A phenylalanine just short of the C-terminus lay at the heart of this site on Arabidopsis thaliana replication protein A 14 kDa subunit A, the target of a 68-residue minibinder. Every structure and binding outcome here was computed, and nothing was measured.

Target: MDTSSPSAFVNGALLRRFIGQKVRTVIQVTGSEIGSVVGKSTDDLQIVVRGSSPPSPLTTYLEVIGIAESDNAIRAETWTNFGNTFDTQNYNELCKLANGEFKHLFI

Starting binder: SEAREAARAILADIAAEQAPRSDPEGIPEFLELFEARVKAEGIDLEEVRVELQDAMRDFIIEITRRKQ

Computed backbone of the complex, before any changes:
């Protein structure tokens, strides 16, 4: 069996529920360093994303799929540039639904 | 089985139907339509979660594009 595994939709407030698990999130990039990208979640919390080979150049909004390491850190497996605009309000609503009313479709 | 191909077709149909929407009520409607279709066609949700996840990400990107 050779398929990608599911990942939980999270924003900053939800990340702590998935420590050790595969998550997907979107951040607004605020800085980058060797080995990490720092940004804020769609609900305005700081997230550090660790890993090699982020896209170059980064766009302002970045999807990260990876393993949650803590309540504010992710080890990246996949990075995707989403461009310089993004509908963070709708993304937060998706995260809420995927972890609440529609959890059975996602988790 | 061919569950993933069926789910991709369902998701494409729903995405096309929802394409005029840019409002947040589009998200729960998308999910309701998907759930109804997979139930009606007997598709195993566990086999198709990645397809749903990718489609919902793409739906938000499309909403963003239309608000420009």
């Amino acid at each position: 069996m050779d398929t990608s595994s599911p990942s939980a939709f999270v924003n900053g407030a939800l990340l702590r529920r998935f420590i050790g698990q595969k998550v997907r999130t979107v951040i607004q990039v605020t800085g980058s360093e060797i080995g990490s990208v720092v940004g804020k979640s769609t609900d305005d919390l700081q997230i550090v994303v660790r890993g090699s080979s982020p896209p170059s150049p980064l766009t302002t909004y970045l999807e990260v799929i990876g393993i949650a390491e803590s309540d504010n850190a992710i080890r990246a497996e996949t990075w995707t540039n989403f461009g310089n605009t993004f509908d963070t309000q709708n993304y937060n609503e998706l995260c809420k639904l995927a972890n609440g009313e529609f959890k059975h479709l996602f988790i | 089985s061919e569950a993933r191909e069926a789910a991709r077709a369902i998701l494409a149909d729903i995405a096309a139907e929802q394409a005029p929407r840019s409002d947040p009520e589009g998200i729960p409607e998308f999910l309701e339509l998907f759930e109804a279709r997979v139930k009606a066609e007997g598709i195993d949700l566990e086999e198709v979660r990645v397809e749903l996840q990718d489609a919902m990400r793409d739906f938000i990107i499309e909403i963003t594009r239309r608000k420009q």

That residue, Phe106, formed a hydrophobic patch with the target's Leu94, Leu97, Phe102 and Leu105. Binder helices 2 and 3 shared the patch, and helix 3 continued past the target's Phe82 and Phe86. Below, substitutions and numbered positions belong to the binder, while three-letter names mean target residues unless marked otherwise. The baseline is the best design up to that point.

## Variant 1: I27V + R49K

With I27V + R49K, the binder was predicted to hold the target about as firmly. Valine kept Leu94 and Leu97 but fell short of Asn90. Arginine had hydrogen-bonded to the backbones of His104, Leu105 and Ile107; lysine retained only the last bond, with the same packing partners. Neither substitution was kept.

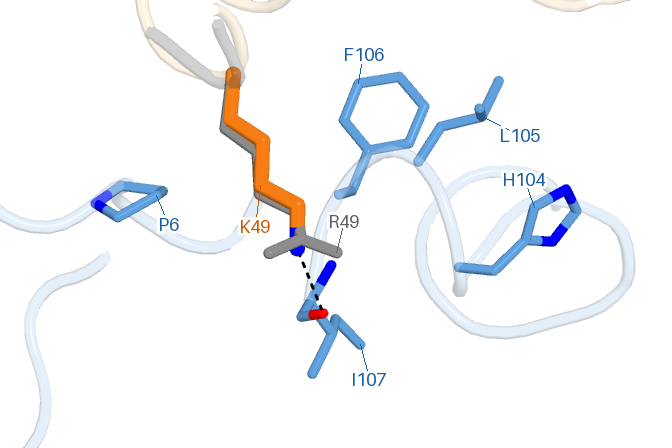
R49K near target His104 to Ile107, with the old side chain gray, the new one orange and target residues blue. Here and below, any dashes link polar atoms that lie close in one sampled model; the text counts only contacts that most of the models share.

## Variant 2: I27M + L52Y

The I27M + L52Y change hurt predicted binding and was dropped. Methionine added Glu93, while tyrosine stayed against Leu105 and Phe106 and hydrogen-bonded to the Leu105 backbone. Binder Glu35 lost its packing against His104 and Leu105, so the extra bulk may have unsettled helix 2.

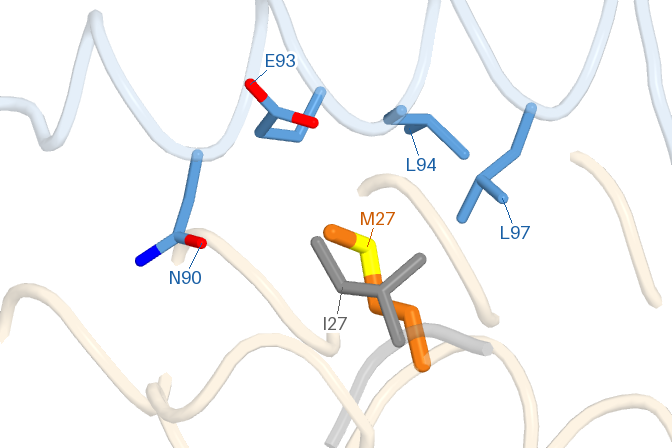
I27M beside target Asn90, Glu93, Leu94 and Leu97.

## Variant 3: L45I + I60F

The binder bearing L45I + I60F was modelled as engaging less tightly than the baseline, which stood. Position 45 still touched Leu105, and phenylalanine added Tyr91 and Leu94. However, binder Ile27 lost Asn90, Leu94 and Leu97, as though the ring had crowded it out.

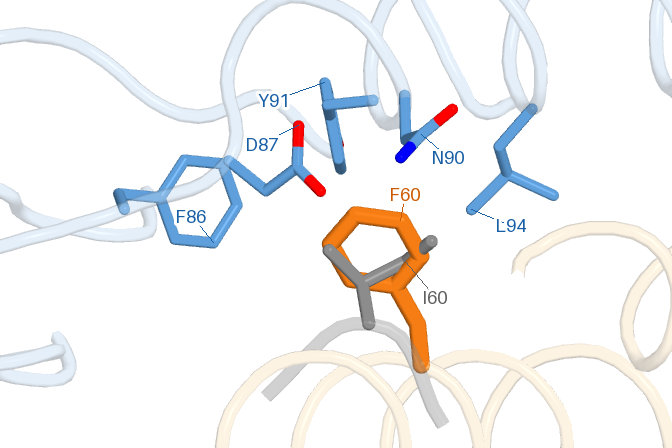
I60F among target Phe86, Asn90, Tyr91 and Leu94.

## Variant 4: P24T + R49K

P24T + R49K boosted predicted affinity and became the baseline. Proline, early in helix 2, had only grazed Asn90, whereas threonine rested against the polar Gln89 and Glu93. Lysine again gave up backbone bonds. Since it had brought no gain in variant 1, I suspect threonine helped, though it was never tested alone.

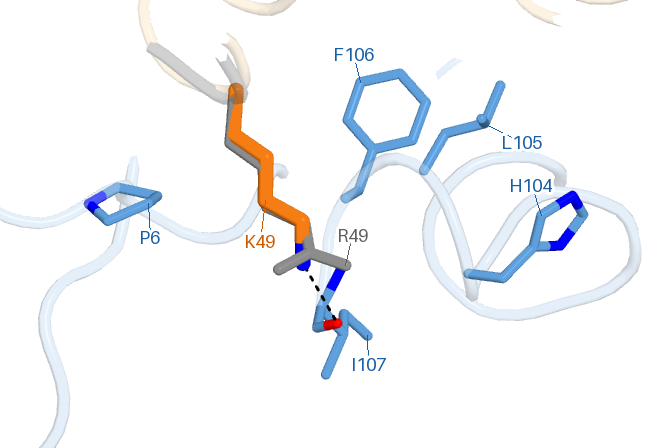
R49K beside target Pro6 and His104 to Ile107.

## Variant 5: D23Q + E32F

Here's my read on D23Q + E32F: probably no real difference in predicted affinity. Loop position 23 gained a backbone hydrogen bond to Asn90, but phenylalanine only brushed Phe102, where glutamate had packed. Neighboring aromatics need not fit together. The baseline stayed.

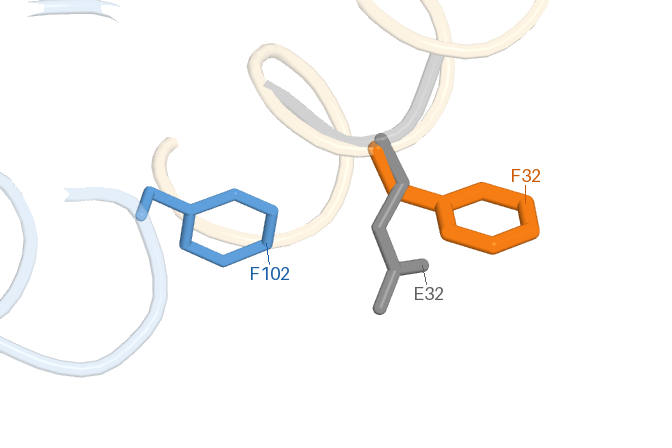
E32F next to target Phe102.

## Variant 6: R8L + P28L

With R8L + P28L, the modelled binder held on about as firmly, and neither was retained. Position 8, in helix 1, had no lasting target contact either way. Leucine met Leu97 and Phe102 just as proline had, finding no new partner for its extra hydrophobic surface.

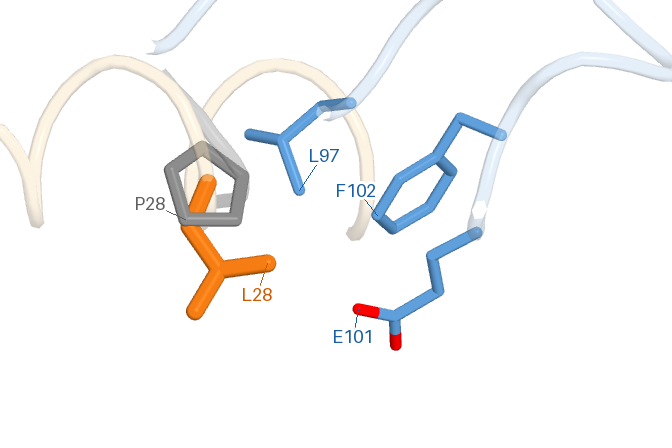
P28L near target Leu97, Glu101 and Phe102.

## Variant 7: I27V + T64F

The I27V + T64F change badly hurt predicted binding and was discarded. Threonine, late in helix 3, had hydrogen-bonded to the Asp87 backbone; phenylalanine packed there without the bond. Valine lost Leu94, but its tolerance in variant 1 pointed toward the bulky ring as the likelier problem.

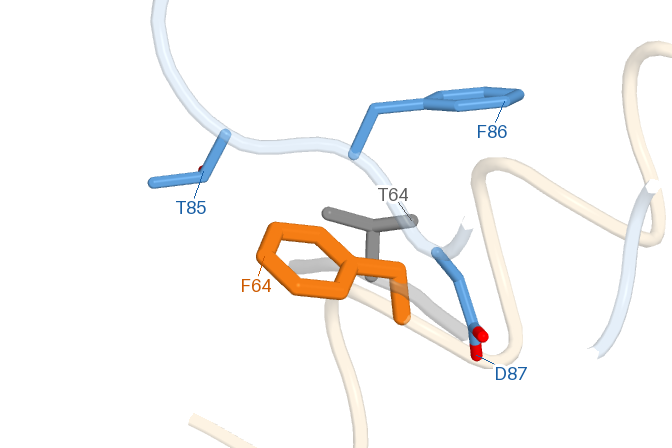
T64F against target Thr85, Phe86 and Asp87.

## Variant 8: E32V + Q53W

The binder bearing E32V + Q53W was predicted to engage less tightly, so the baseline remained. Valine preserved the Phe102 contact. Tryptophan bonded to the Phe106 backbone but gave up glutamine's hydrogen bonds to Ser7, plausibly a poor trade beside that polar loop residue.

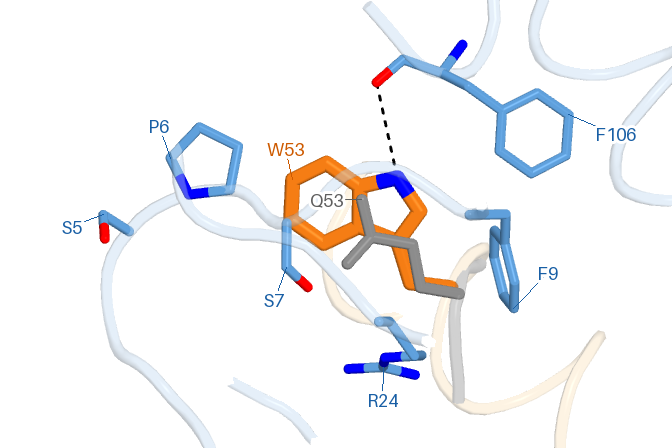
Q53W among target Pro6, Ser7, Phe9, Arg24 and Phe106.

## Variant 9: E32Q + I60H

E32Q + I60H severely compromised computed affinity and was dropped. Glutamine still lay against Phe102. Histidine gained hydrogen bonds to the Asp87 and Tyr91 backbones but lost isoleucine's Leu94 contact. Those bonds may not have repaid the cost of burying a polar ring beside Phe86.

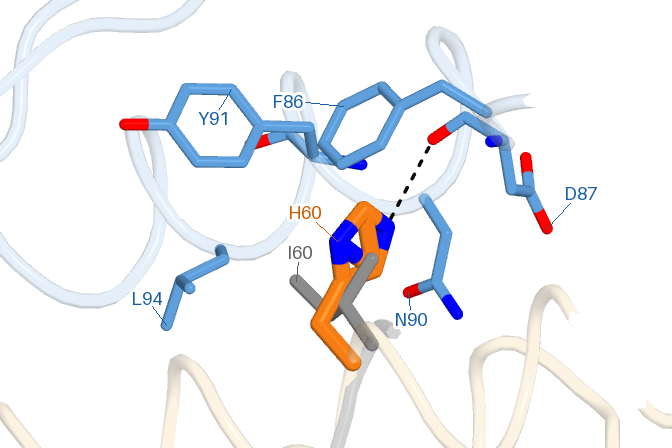
I60H among target Phe86, Asp87, Tyr91 and Leu94.

## Variant 10: K49R + T64S

My read on K49R + T64S: probably a loss in affinity, going by the prediction. Arginine recovered its backbone bonds but left Pro6. Serine kept the Asp87 bond and lost Thr85, suggesting that threonine's methyl group mattered. Neither went forward.

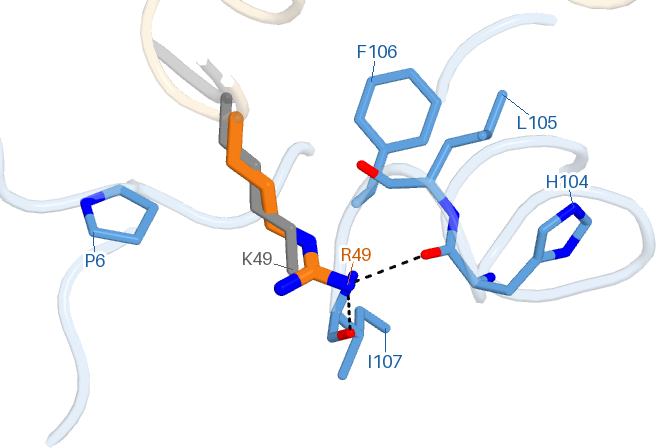
K49R near target Pro6 and His104 to Ile107.

## Variant 11: T24Y + L31V

With T24Y + L31V, the binder was expected to hold the target far less firmly, and both were dropped. Tyrosine exchanged Gln89 for Leu97 and a backbone bond to Asn90. Valine kept Phe102 and Phe106 but lost Leu97 and Leu105. An oversized residue at 24 or an undersized one at 31 could have been responsible.

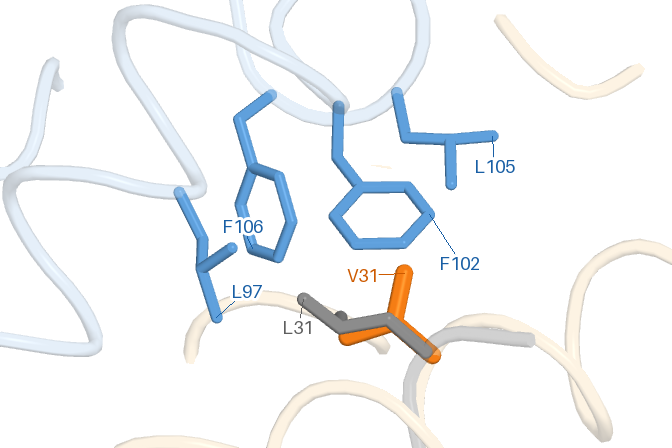
L31V facing target Leu97, Phe102, Leu105 and Phe106.

## Variant 12: A6R + L45P

The A6R + L45P change was roughly neutral for predicted binding and was not kept. Position 6 stayed out of the interface, and proline touched Leu105 as leucine had. Proline often disrupts helices, but perhaps sat early enough in helix 3 to be tolerated.

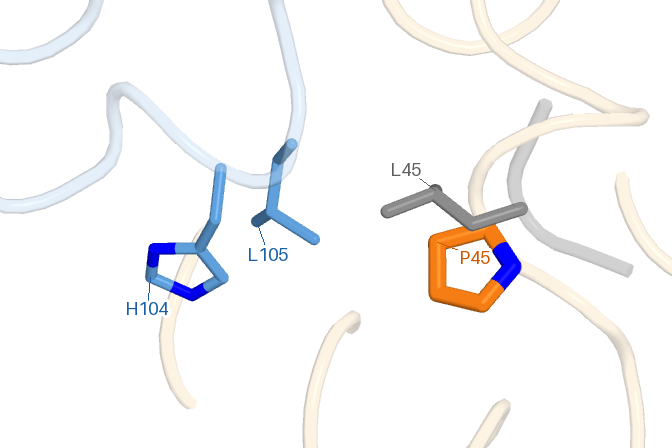
L45P beside target His104 and Leu105.

## Variant 13: L31I + I61L

The binder bearing L31I + I61L engaged more tightly in the prediction and became the baseline. Leucine at 61 reached Phe86 as well as Phe82, a plausible gain in hydrophobic packing. Isoleucine at 31 lost Leu97 and Leu105 just as valine had, so those losses alone could not explain variant 11.

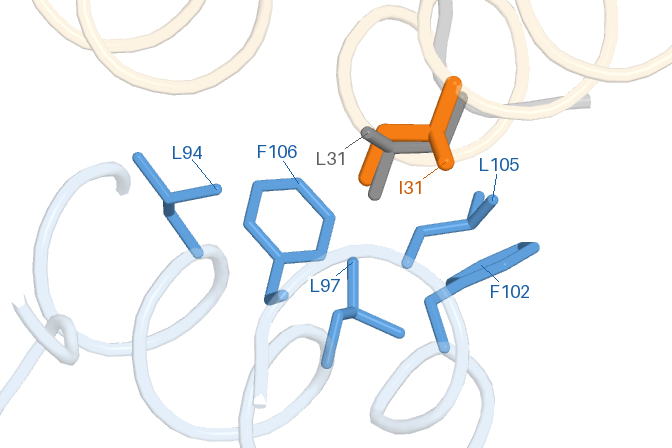
L31I facing target Leu97, Phe102, Leu105 and Phe106.

## Variant 14: I27V + V38I

I27V + V38I left predicted affinity about level, and the baseline stood. The smaller valine retained Asn90 and Leu94 but lost Glu93 and Leu97. Binder Ile31 picked up Leu97, possibly compensating. Position 38 made no consistent target contact with either side chain.

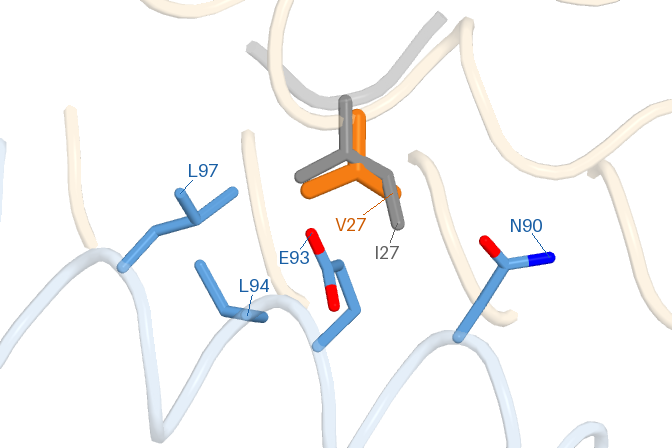
I27V near target Asn90, Glu93, Leu94 and Leu97.

## Variant 15: S22T + I27V + L45P

My read on S22T + I27V + L45P: probably no real change in computed affinity. Loop position 22 went from grazing Asn90 to forming a backbone hydrogen bond with it, while binder Thr24 lost its own bond there. Valine shed Glu93, and proline kept Leu105. The set was not adopted.

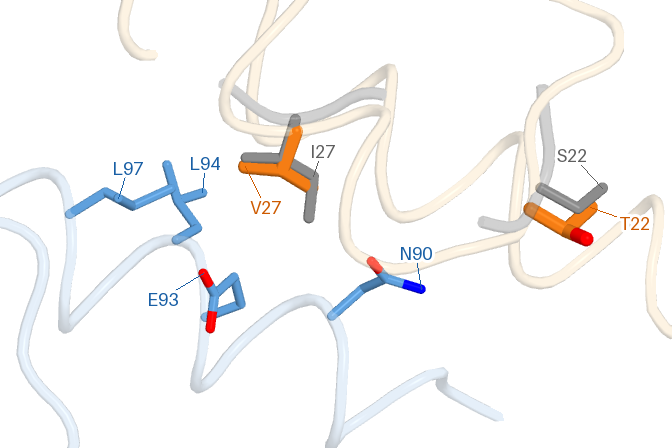
I27V and S22T near target Asn90, Glu93, Leu94 and Leu97.

## Variant 16: S22T + I27V + P28K

With S22T + I27V + P28K, the binder was predicted to hold slightly more firmly and became the baseline. Position 22 again bonded to Asn90, and valine lost Glu93 and Leu97. Lysine preserved proline's contacts with Leu97 and Phe102 while adding a salt bridge to Glu101. Given variant 15, that charge pair was a likely but unproven contributor.

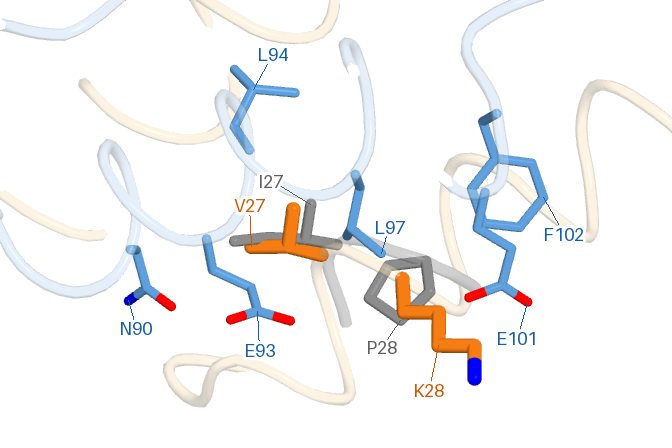
I27V and P28K beside target Leu94, Leu97, Glu101 and Phe102.

## Variant 17: L45P + E46D

The L45P + E46D change was about neutral for modelled binding, and neither was kept. Proline again maintained the Leu105 contact. Aspartate merely skimmed His104, where glutamate had made no lasting contact.

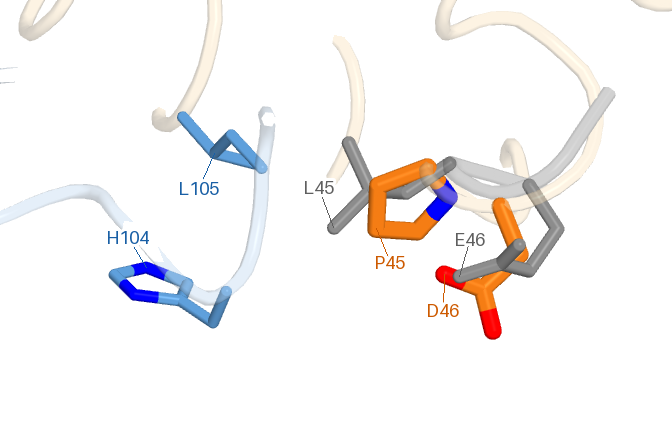
L45P and E46D beside target His104 and Leu105.

## What the predictions favored

Variant 16 was the best overall, with far better predicted binding than the start. It carried S22T + P24T + I27V + P28K + L31I + R49K + I61L.

Final binder: SEAREAARAILADIAAEQAPRTDTEGVKEFIELFEARVKAEGIDLEEVKVELQDAMRDFILEITRRKQ

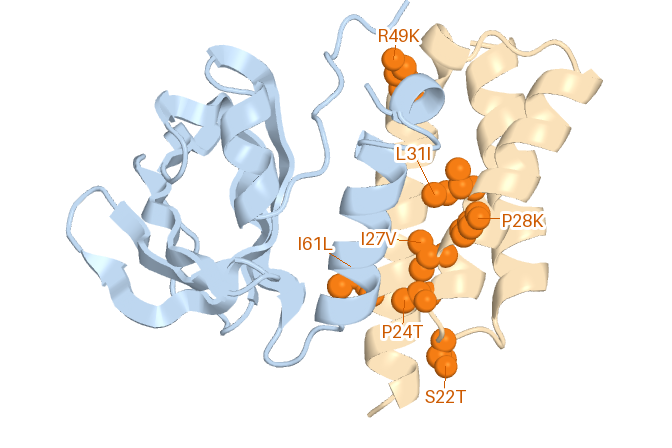
The final complex, with the target pale blue, the binder pale orange and side chains that differ from the start as orange spheres.

The predictions favored an aliphatic binder face: positions 27, 31, 52 and 56 over the patch around Phe106, isoleucine at 60 against Phe86, and leucine at 61 spanning Phe82 and Phe86. Around it, they favored threonine at 24 near Asn90 and Glu93, lysine at 28 toward Glu101, and backbone hydrogen bonds from lysine at 49 to Ile107, glutamine at 53 to Ser7 and threonine at 64 to Asp87. Binder Asp54, Arg57 and Lys67 formed salt bridges with target Arg24, Glu63 and Asp87, respectively, but were never varied.

Positions 27 and 45 appeared fairly forgiving. The predictions argued against aromatic side chains at 24, 52, 53, 60 and 64, including histidine at 60, and against smaller ones at 31 or 64. Each of those came paired with another substitution, so the individual warnings remain inferences.